Student: This site on acylphosphatase from Bacillales combines a glycine-rich loop, which offers few side chains to grip, with charged and nonpolar neighbours. How does a 67-residue minibinder match such a mixed surface?

The target sequence is: MIHQHLVVHGKVQGVGFRAYTARQAANLNIRGWVRNHPEGTVEINAAGSAEAMEAFVRAVKKGPPGSRVDLVEITSLDVPLTDQTFTIRR

The starting binder is: MKYSKEEALKLFNEKLENGPDAFDVETLQEIFKAAIKYGLYEEFAKALKKDEQFAFALDILEDLKEQ

Here is the predicted structure of the unmutated complex.
Amino acid sequence: MIHQHLVVHGKVQGVGFRAYTARQAANLNIRGWVRNHPEGTVEINAAGSAEAMEAFVRAVKKGPPGSRVDLVEITSLDVPLTDQTFTIRR
Amino acid sequence: MKYSKEEALKLFNEKLENGPDAFDVETLQEIFKAAIKYGLYEEFAKALKKDEQFAFALDILEDLKEQ
Repeated sequence: MIHQHLVVHGKVQGVGFRAYTARQAANLNIRGWVRNHPEGTVEINAAGSAEAMEAFVRAVKKGPPGSRVDLVEITSLDVPLTDQTFTIRR
Repeated sequence: MKYSKEEALKLFNEKLENGPDAFDVETLQEIFKAAIKYGLYEEFAKALKKDEQFAFALDILEDLKEQ
């Protein structure tokens, strides 16, 4: 299982990015959460199989219609993710 | 503000009737900015929550409220 923290830069707030991310996570059986950061980024904490995470990160780099993803900062984490579902945090 | 309260209500009802693909992101943003300004946030949020096909629109509305 792979656990990664993502920070998504670009035109990524106000465009449905959180709902898009949650949909991708559900389709790929990714656990974790997504939230908007006050500085204008989208922050994601996600865990899944290596194949699912690879597909998930590709989807995040693409983003929903109306977004522009300029950079995705990725940090791998060693701690187990305890979330059992994927949620949108406010 | 691009839309009046009455225009925002009319366009929002058109969104509900025509489905999840009605209106581009920019138009939805303007409808929802008007909704927040004119006190329609709770009504619009409640309507969008009734059907998961509107999850994207709901997220845009909630995001704008948080700003």

Tutor: We can compare each variant with the parent sequence, meaning the best design up to that point. All structures and binding effects here are computed predictions, and none is an experimental measurement.

Student: What happens with E62R, E66R and Q67N? In the binder's fourth helix, E62 forms a salt bridge with target R90 and E66 with target R18, while binder Q67 just brushes target Q13.

Tutor: Predicted binding is much weaker, and no reliable bound arrangement emerges. Placing arginines opposite arginines probably turns attraction into repulsion, though the three substitutions cannot be judged separately.

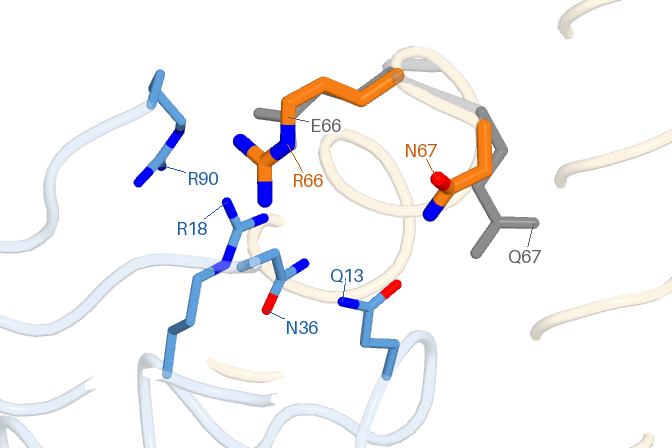
E66R and Q67N are overlaid on the parent pose near target Q13, R18 and R90, with old side chains gray, new ones orange and target residues blue. The close-ups each come from a single predicted structure, whose polar contacts are dashed; the text counts only contacts that most of the models share.

Student: What about D63K? Binder D63 rests against target Q13 and G14, and hydrogen bonds to the target's G14 backbone and N36.

Tutor: That gives far weaker modelled binding, with the binder's placement uncertain. A long, positive lysine likely suits neither these close polar contacts nor the nearby target R18.

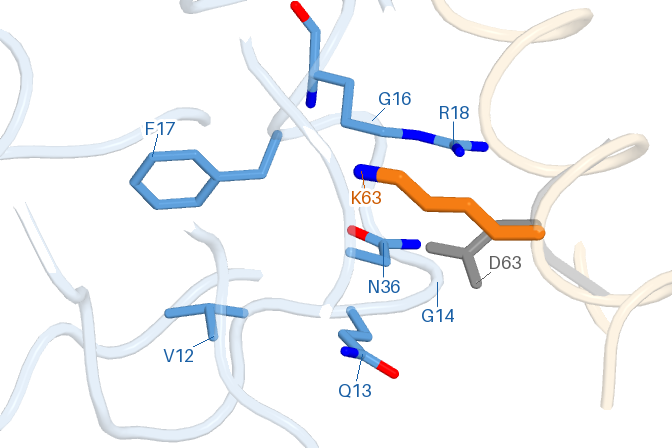
D63K is overlaid on the parent pose beside target Q13, G14, R18 and N36.

Student: Suppose E62L, E66L and Q67I put nonpolar side chains where the binder meets target R90, R18 and Q13, respectively?

Tutor: Binding is predicted to be much weaker, and the new contacts cannot be trusted. Leucine cannot form salt bridges, so losing the acids may be costly even without charge reversal, although Q67I could contribute.

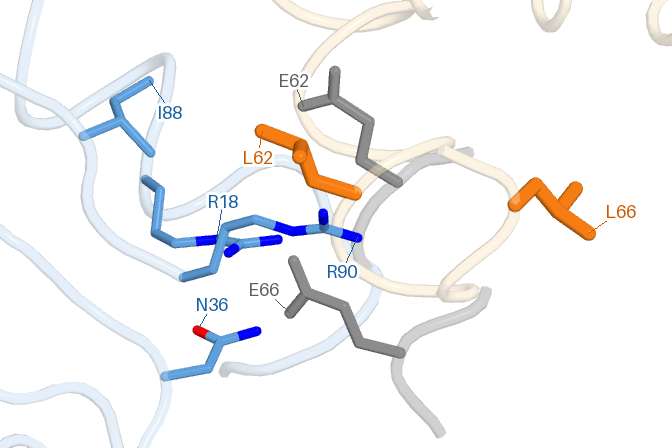
E62L and E66L appear with target R18, N36, I88 and R90.

Student: How do F56L and D63P fare? Binder F56 lies against target G16 and Y20, and binder D63 bonds to target G14 and N36.

Tutor: The pair sharply weakens predicted binding and leaves no dependable pose. Proline cannot make those side-chain hydrogen bonds and may distort the helix. The leucine's own effect is unknown.

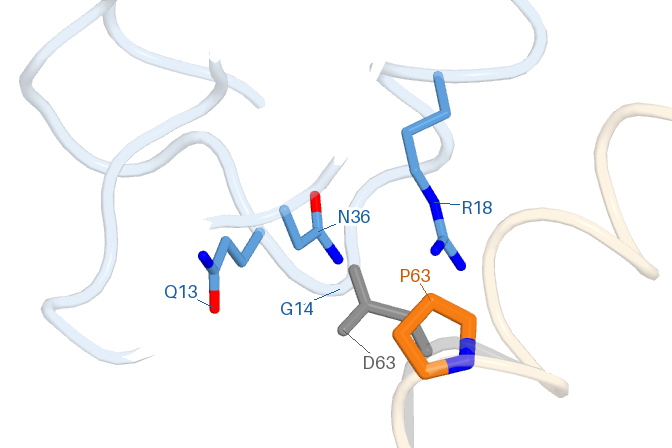
D63P is overlaid on the parent pose near target Q13, G14 and N36.

Student: And E66K alone, at the binder glutamate that pairs with target R18?

Tutor: This single substitution makes computed binding much weaker, with no clear docking position. Lysine presumably repels the arginine that glutamate attracts.

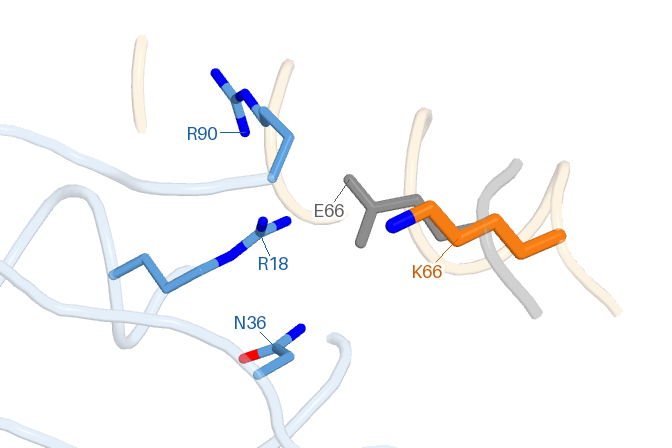
E66K appears with target R18, N36 and R90.

Student: In the binder's second helix, Q29 hydrogen bonds to the backbone of target G14. What does Q29S do?

Tutor: Expected binding is far weaker, and the complex is poorly defined. Serine can form hydrogen bonds too, but it is probably too short to reach the loop from here.

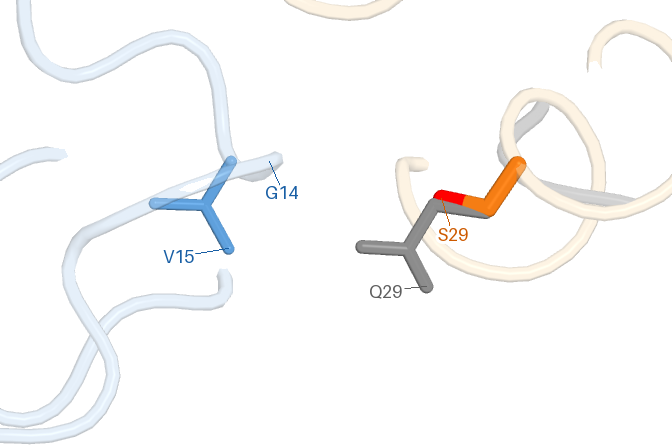
Q29S is overlaid on the parent pose beside target G14 and V15.

Student: What about D59Q? Binder D59 touches target G16, R18 and A19, hydrogen bonds to the backbone of the latter two, and forms a salt bridge with that arginine.

Tutor: The prediction is much weaker binding, without a credible pose. Backbone NH groups at the start of a helix, as in this part of the target, welcome a compact anion. Glutamine, longer and neutral, likely fits poorly and also gives up the salt bridge.

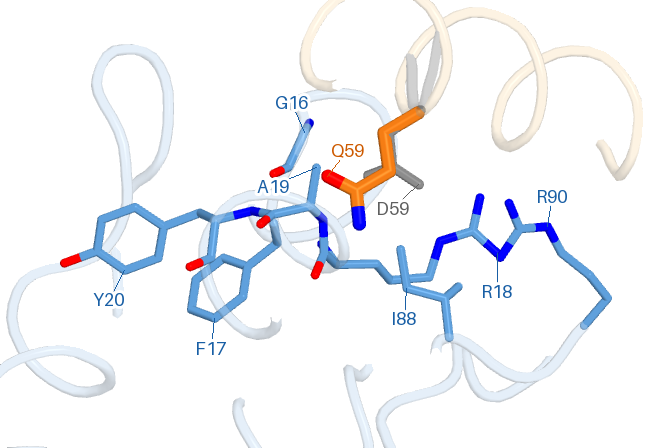
D59Q is overlaid on the parent pose near target G16, F17, R18 and A19.

Student: Take D21E, A55D and F56M together. Binder D21 has no lasting target contact, A55 grazes target A19, and F56 touches target G16 and Y20.

Tutor: Predicted binding is much stronger, and this variant becomes the parent sequence. Binder D55 sits against target A19 and forms a salt bridge with target R23, binder M56 meets target A19 and Y20, and binder E21 stays out of steady contact. The added charge pair and flexible methionine are plausible reasons, but neither is tested alone.

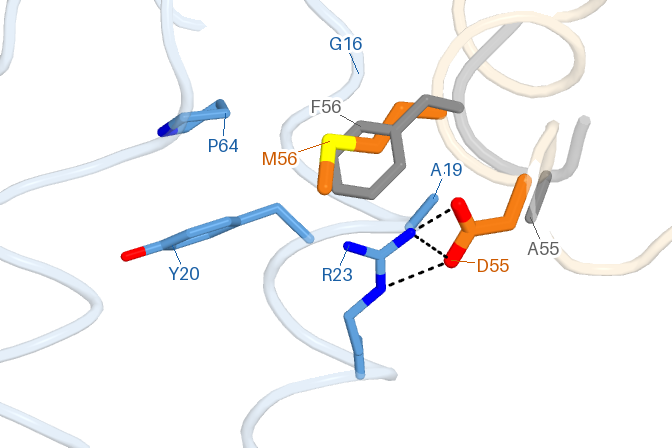
F56M and A55D appear with target G16, A19, Y20 and R23.

Student: From that parent, what do L11A, Q29K and E42A do? Of these binder residues, only Q29 consistently touches the target, at the G14 backbone.

Tutor: They make modelled binding far weaker. Binder K29 keeps the hydrogen bond and presses against target G14, but binder V25 loses target G66 and binder I60 loses target G14. Lysine may shift the fit, or the alanines may loosen the binder's own fold.

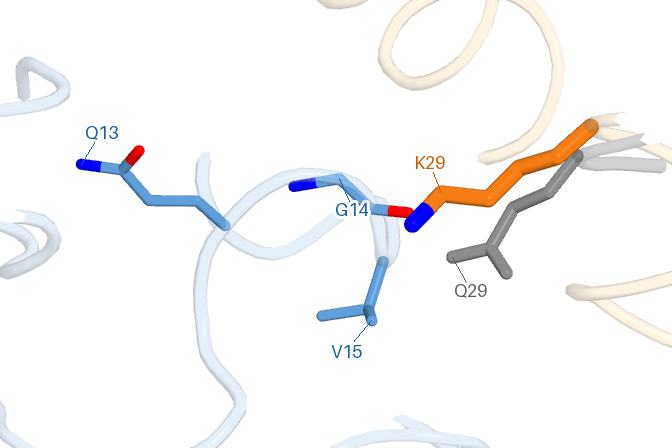
Q29K appears beside target Q13, G14 and V15.

Student: Binder F23 lies in a loop, without sustained target contact. What comes of F23L?

Tutor: Computed binding is stronger, so F23L joins the parent sequence. Leucine makes no sustained contact either, so the contacts do not explain the gain.

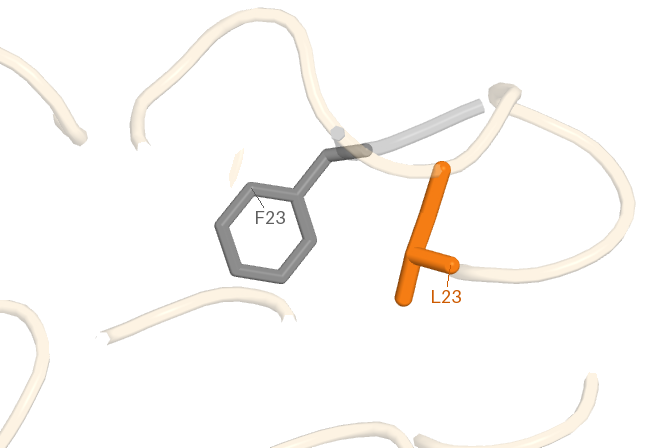
F23L is shown with no target residue close enough to draw.

Student: What if D59F replaces the binder aspartate that holds target R18 and the neighbouring backbone?

Tutor: Binding comes out much weaker in the prediction, and the binder has no convincing placement. A bulky nonpolar ring supplies neither the charge nor the hydrogen bond acceptors, which likely explains the loss.

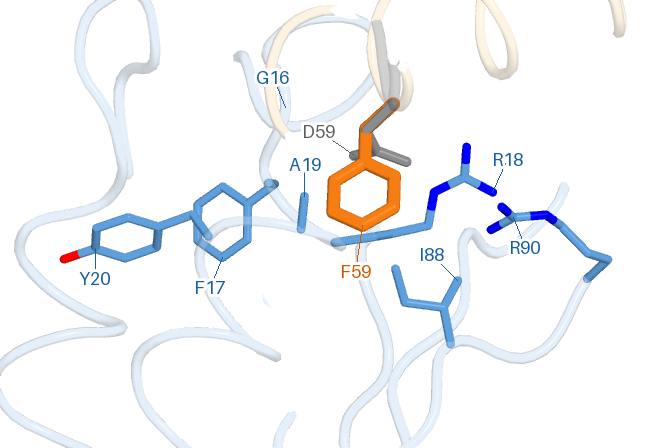
D59F is overlaid on the parent pose near target G16, F17, R18 and A19.

Student: And D63N with E66P? Binder D63 bonds to target G14 and N36, while in this parent binder E66 pairs with both R18 and R90 of the target.

Tutor: Predicted binding is far weaker. Binder N63 still touches target G14 and bonds to target N36, but loses the backbone hydrogen bond, and binder P66 has no stable contact. The missing bond, the lost salt bridges and proline's strain on the helix could all contribute.

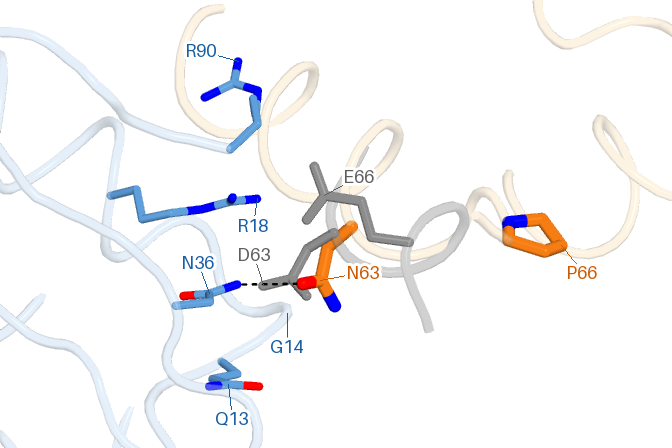
D63N and E66P appear with target G14, R18, N36 and R90.

Student: How about K15M with D63S? Binder K15 makes no regular target contact, and D63 has those same bonds to target G14 and N36.

Tutor: Together they give stronger modelled binding, and both enter the parent sequence. Binder S63 keeps both hydrogen bonds, M15 has no regular contact, and binder D59 gains a bond to the backbone of target F17. Position 63 evidently can do without a charge. A small neutral residue may let binder D59 settle more closely, though K15M could share the credit.

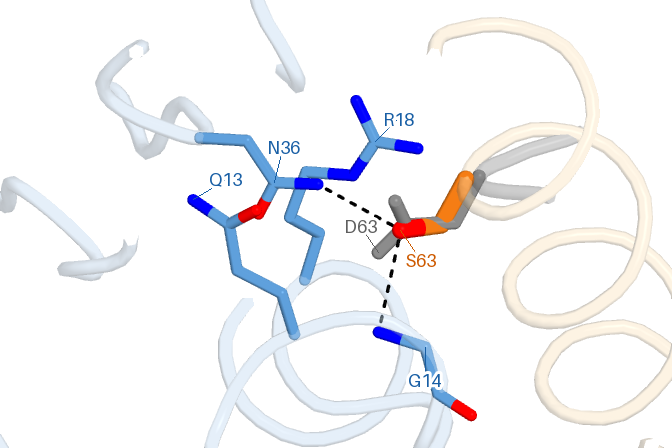
D63S appears with target Q13, G14, R18 and N36.

Student: What does E66D do to the binder's salt bridge with target R18?

Tutor: The variant is predicted to bind more weakly. Binder D66 holds no steady contact with the target. The charge is unchanged, so the likely cause is reach, since aspartate is one methylene shorter.

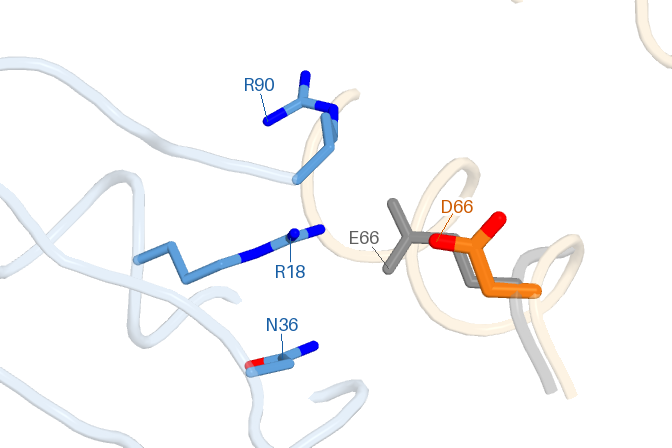
E66D appears with target R18, N36 and R90.

Student: Binder M56 nestles against target A19 and Y20. What happens with M56Q?

Tutor: Expected binding is weaker. Binder Q56 keeps target A19 but loses target Y20. Binder D55 also stops touching target A19, and a salt bridge between binder E26 and target K11 disappears. Despite its similar length, a polar amide probably suits the tyrosine ring less well than methionine does.

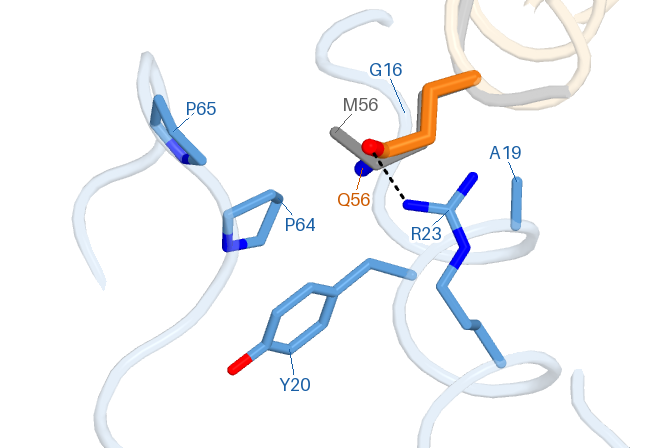
M56Q appears with target A19, Y20, R23 and P64.

Student: How does D59Q fare in the current parent, where binder D59 bonds to the backbone of target F17, R18 and A19 and keeps its salt bridge?

Tutor: Once more, computed binding is much weaker and the pose is unresolved. The changes elsewhere apparently cannot make up for this carboxylate.

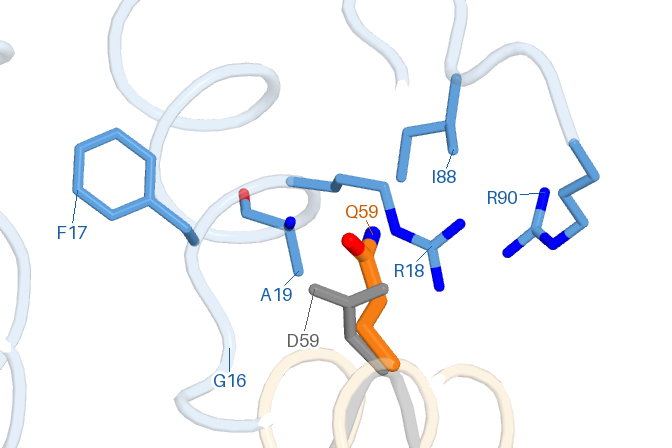
D59Q is overlaid on the parent pose beside target F17, R18, A19 and R90.

Student: Consider V25N, D55Y and S63R. Binder V25 touches target V15 and G66, binder D55 meets target A19 and R23, and binder S63 bonds to target G14 and N36.

Tutor: Far weaker binding is predicted, with no trustworthy arrangement to inspect. The variant makes a nonpolar contact polar, removes a charge pair and puts a large cation by the loop. Any of these might be responsible.

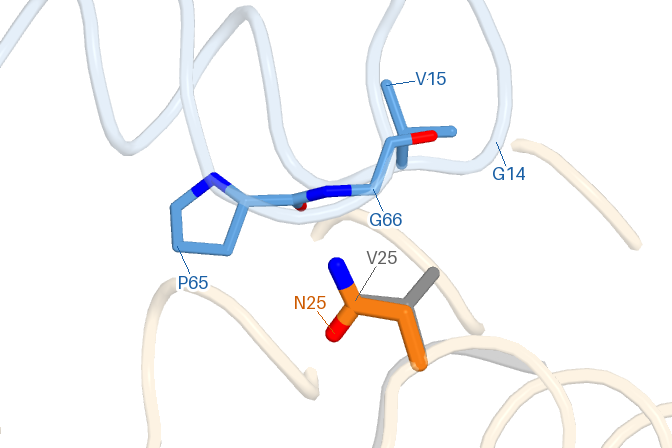
V25N is overlaid on the parent pose near target V15, P65 and G66.

Student: What about Q29N and E66Y, where the binder's glutamine bonds to the target G14 backbone and its glutamate pairs with target R18?

Tutor: Modelled binding is much weaker. Binder N29 keeps its hydrogen bond, but Y66 finds no lasting partner. Binder S63 loses both hydrogen bonds and binder I60 loses target G14, although binder M56 gains contact with target G16. The lost salt bridge may matter, and the shorter amide may keep its bond only by shifting the binder.

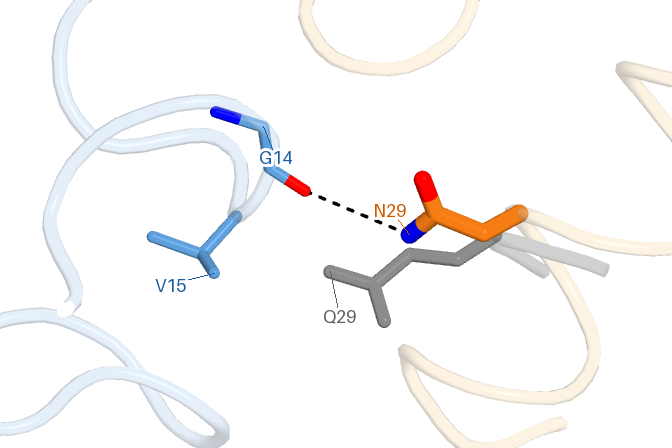
Q29N appears beside target G14 and V15.

Student: Which design is best overall?

Tutor: It is the one carrying K15M, D21E, F23L, A55D, F56M and D63S. Its predicted binding is much stronger than the starting binder's, and its interface is modelled with confidence.

Its sequence is: MKYSKEEALKLFNEMLENGPEALDVETLQEIFKAAIKYGLYEEFAKALKKDEQFDMALDILESLKEQ

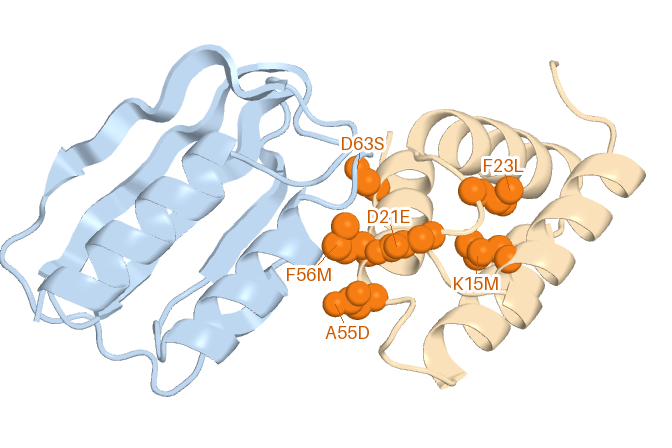
The whole final complex shows the target in pale blue and the binder in pale orange, with side chains that differ from the start as orange spheres.

Student: So what does this target want from a binder?

Tutor: The predictions favor well-placed acids. Binder D59 is central, accepting backbone hydrogen bonds from target F17, R18 and A19 while pairing with that arginine. Binder position 66 favors glutamate, which has the length to reach target R18. Binder D55, E62 and E26 pair with target R23, R90 and K11, respectively, though their separate contributions are untested.

At the target's G14 backbone, the predictions favor hydrogen bonding side chains of suitable length: glutamine at binder position 29 and a small residue such as serine at 63, which also bonds to target N36. Nonpolar residues complete the fit, with binder M56 against target A19 and Y20, binder V25 against target V15 and G66, and binder I60 against target G14 and V15.

In the binder, they argue against positive charge at 63 or 66, replacing the aspartate at 59, shortening the side chain at 29 or 66, and a polar amide at 56. Proline in the fourth helix also looks risky, though it appears only alongside other substitutions.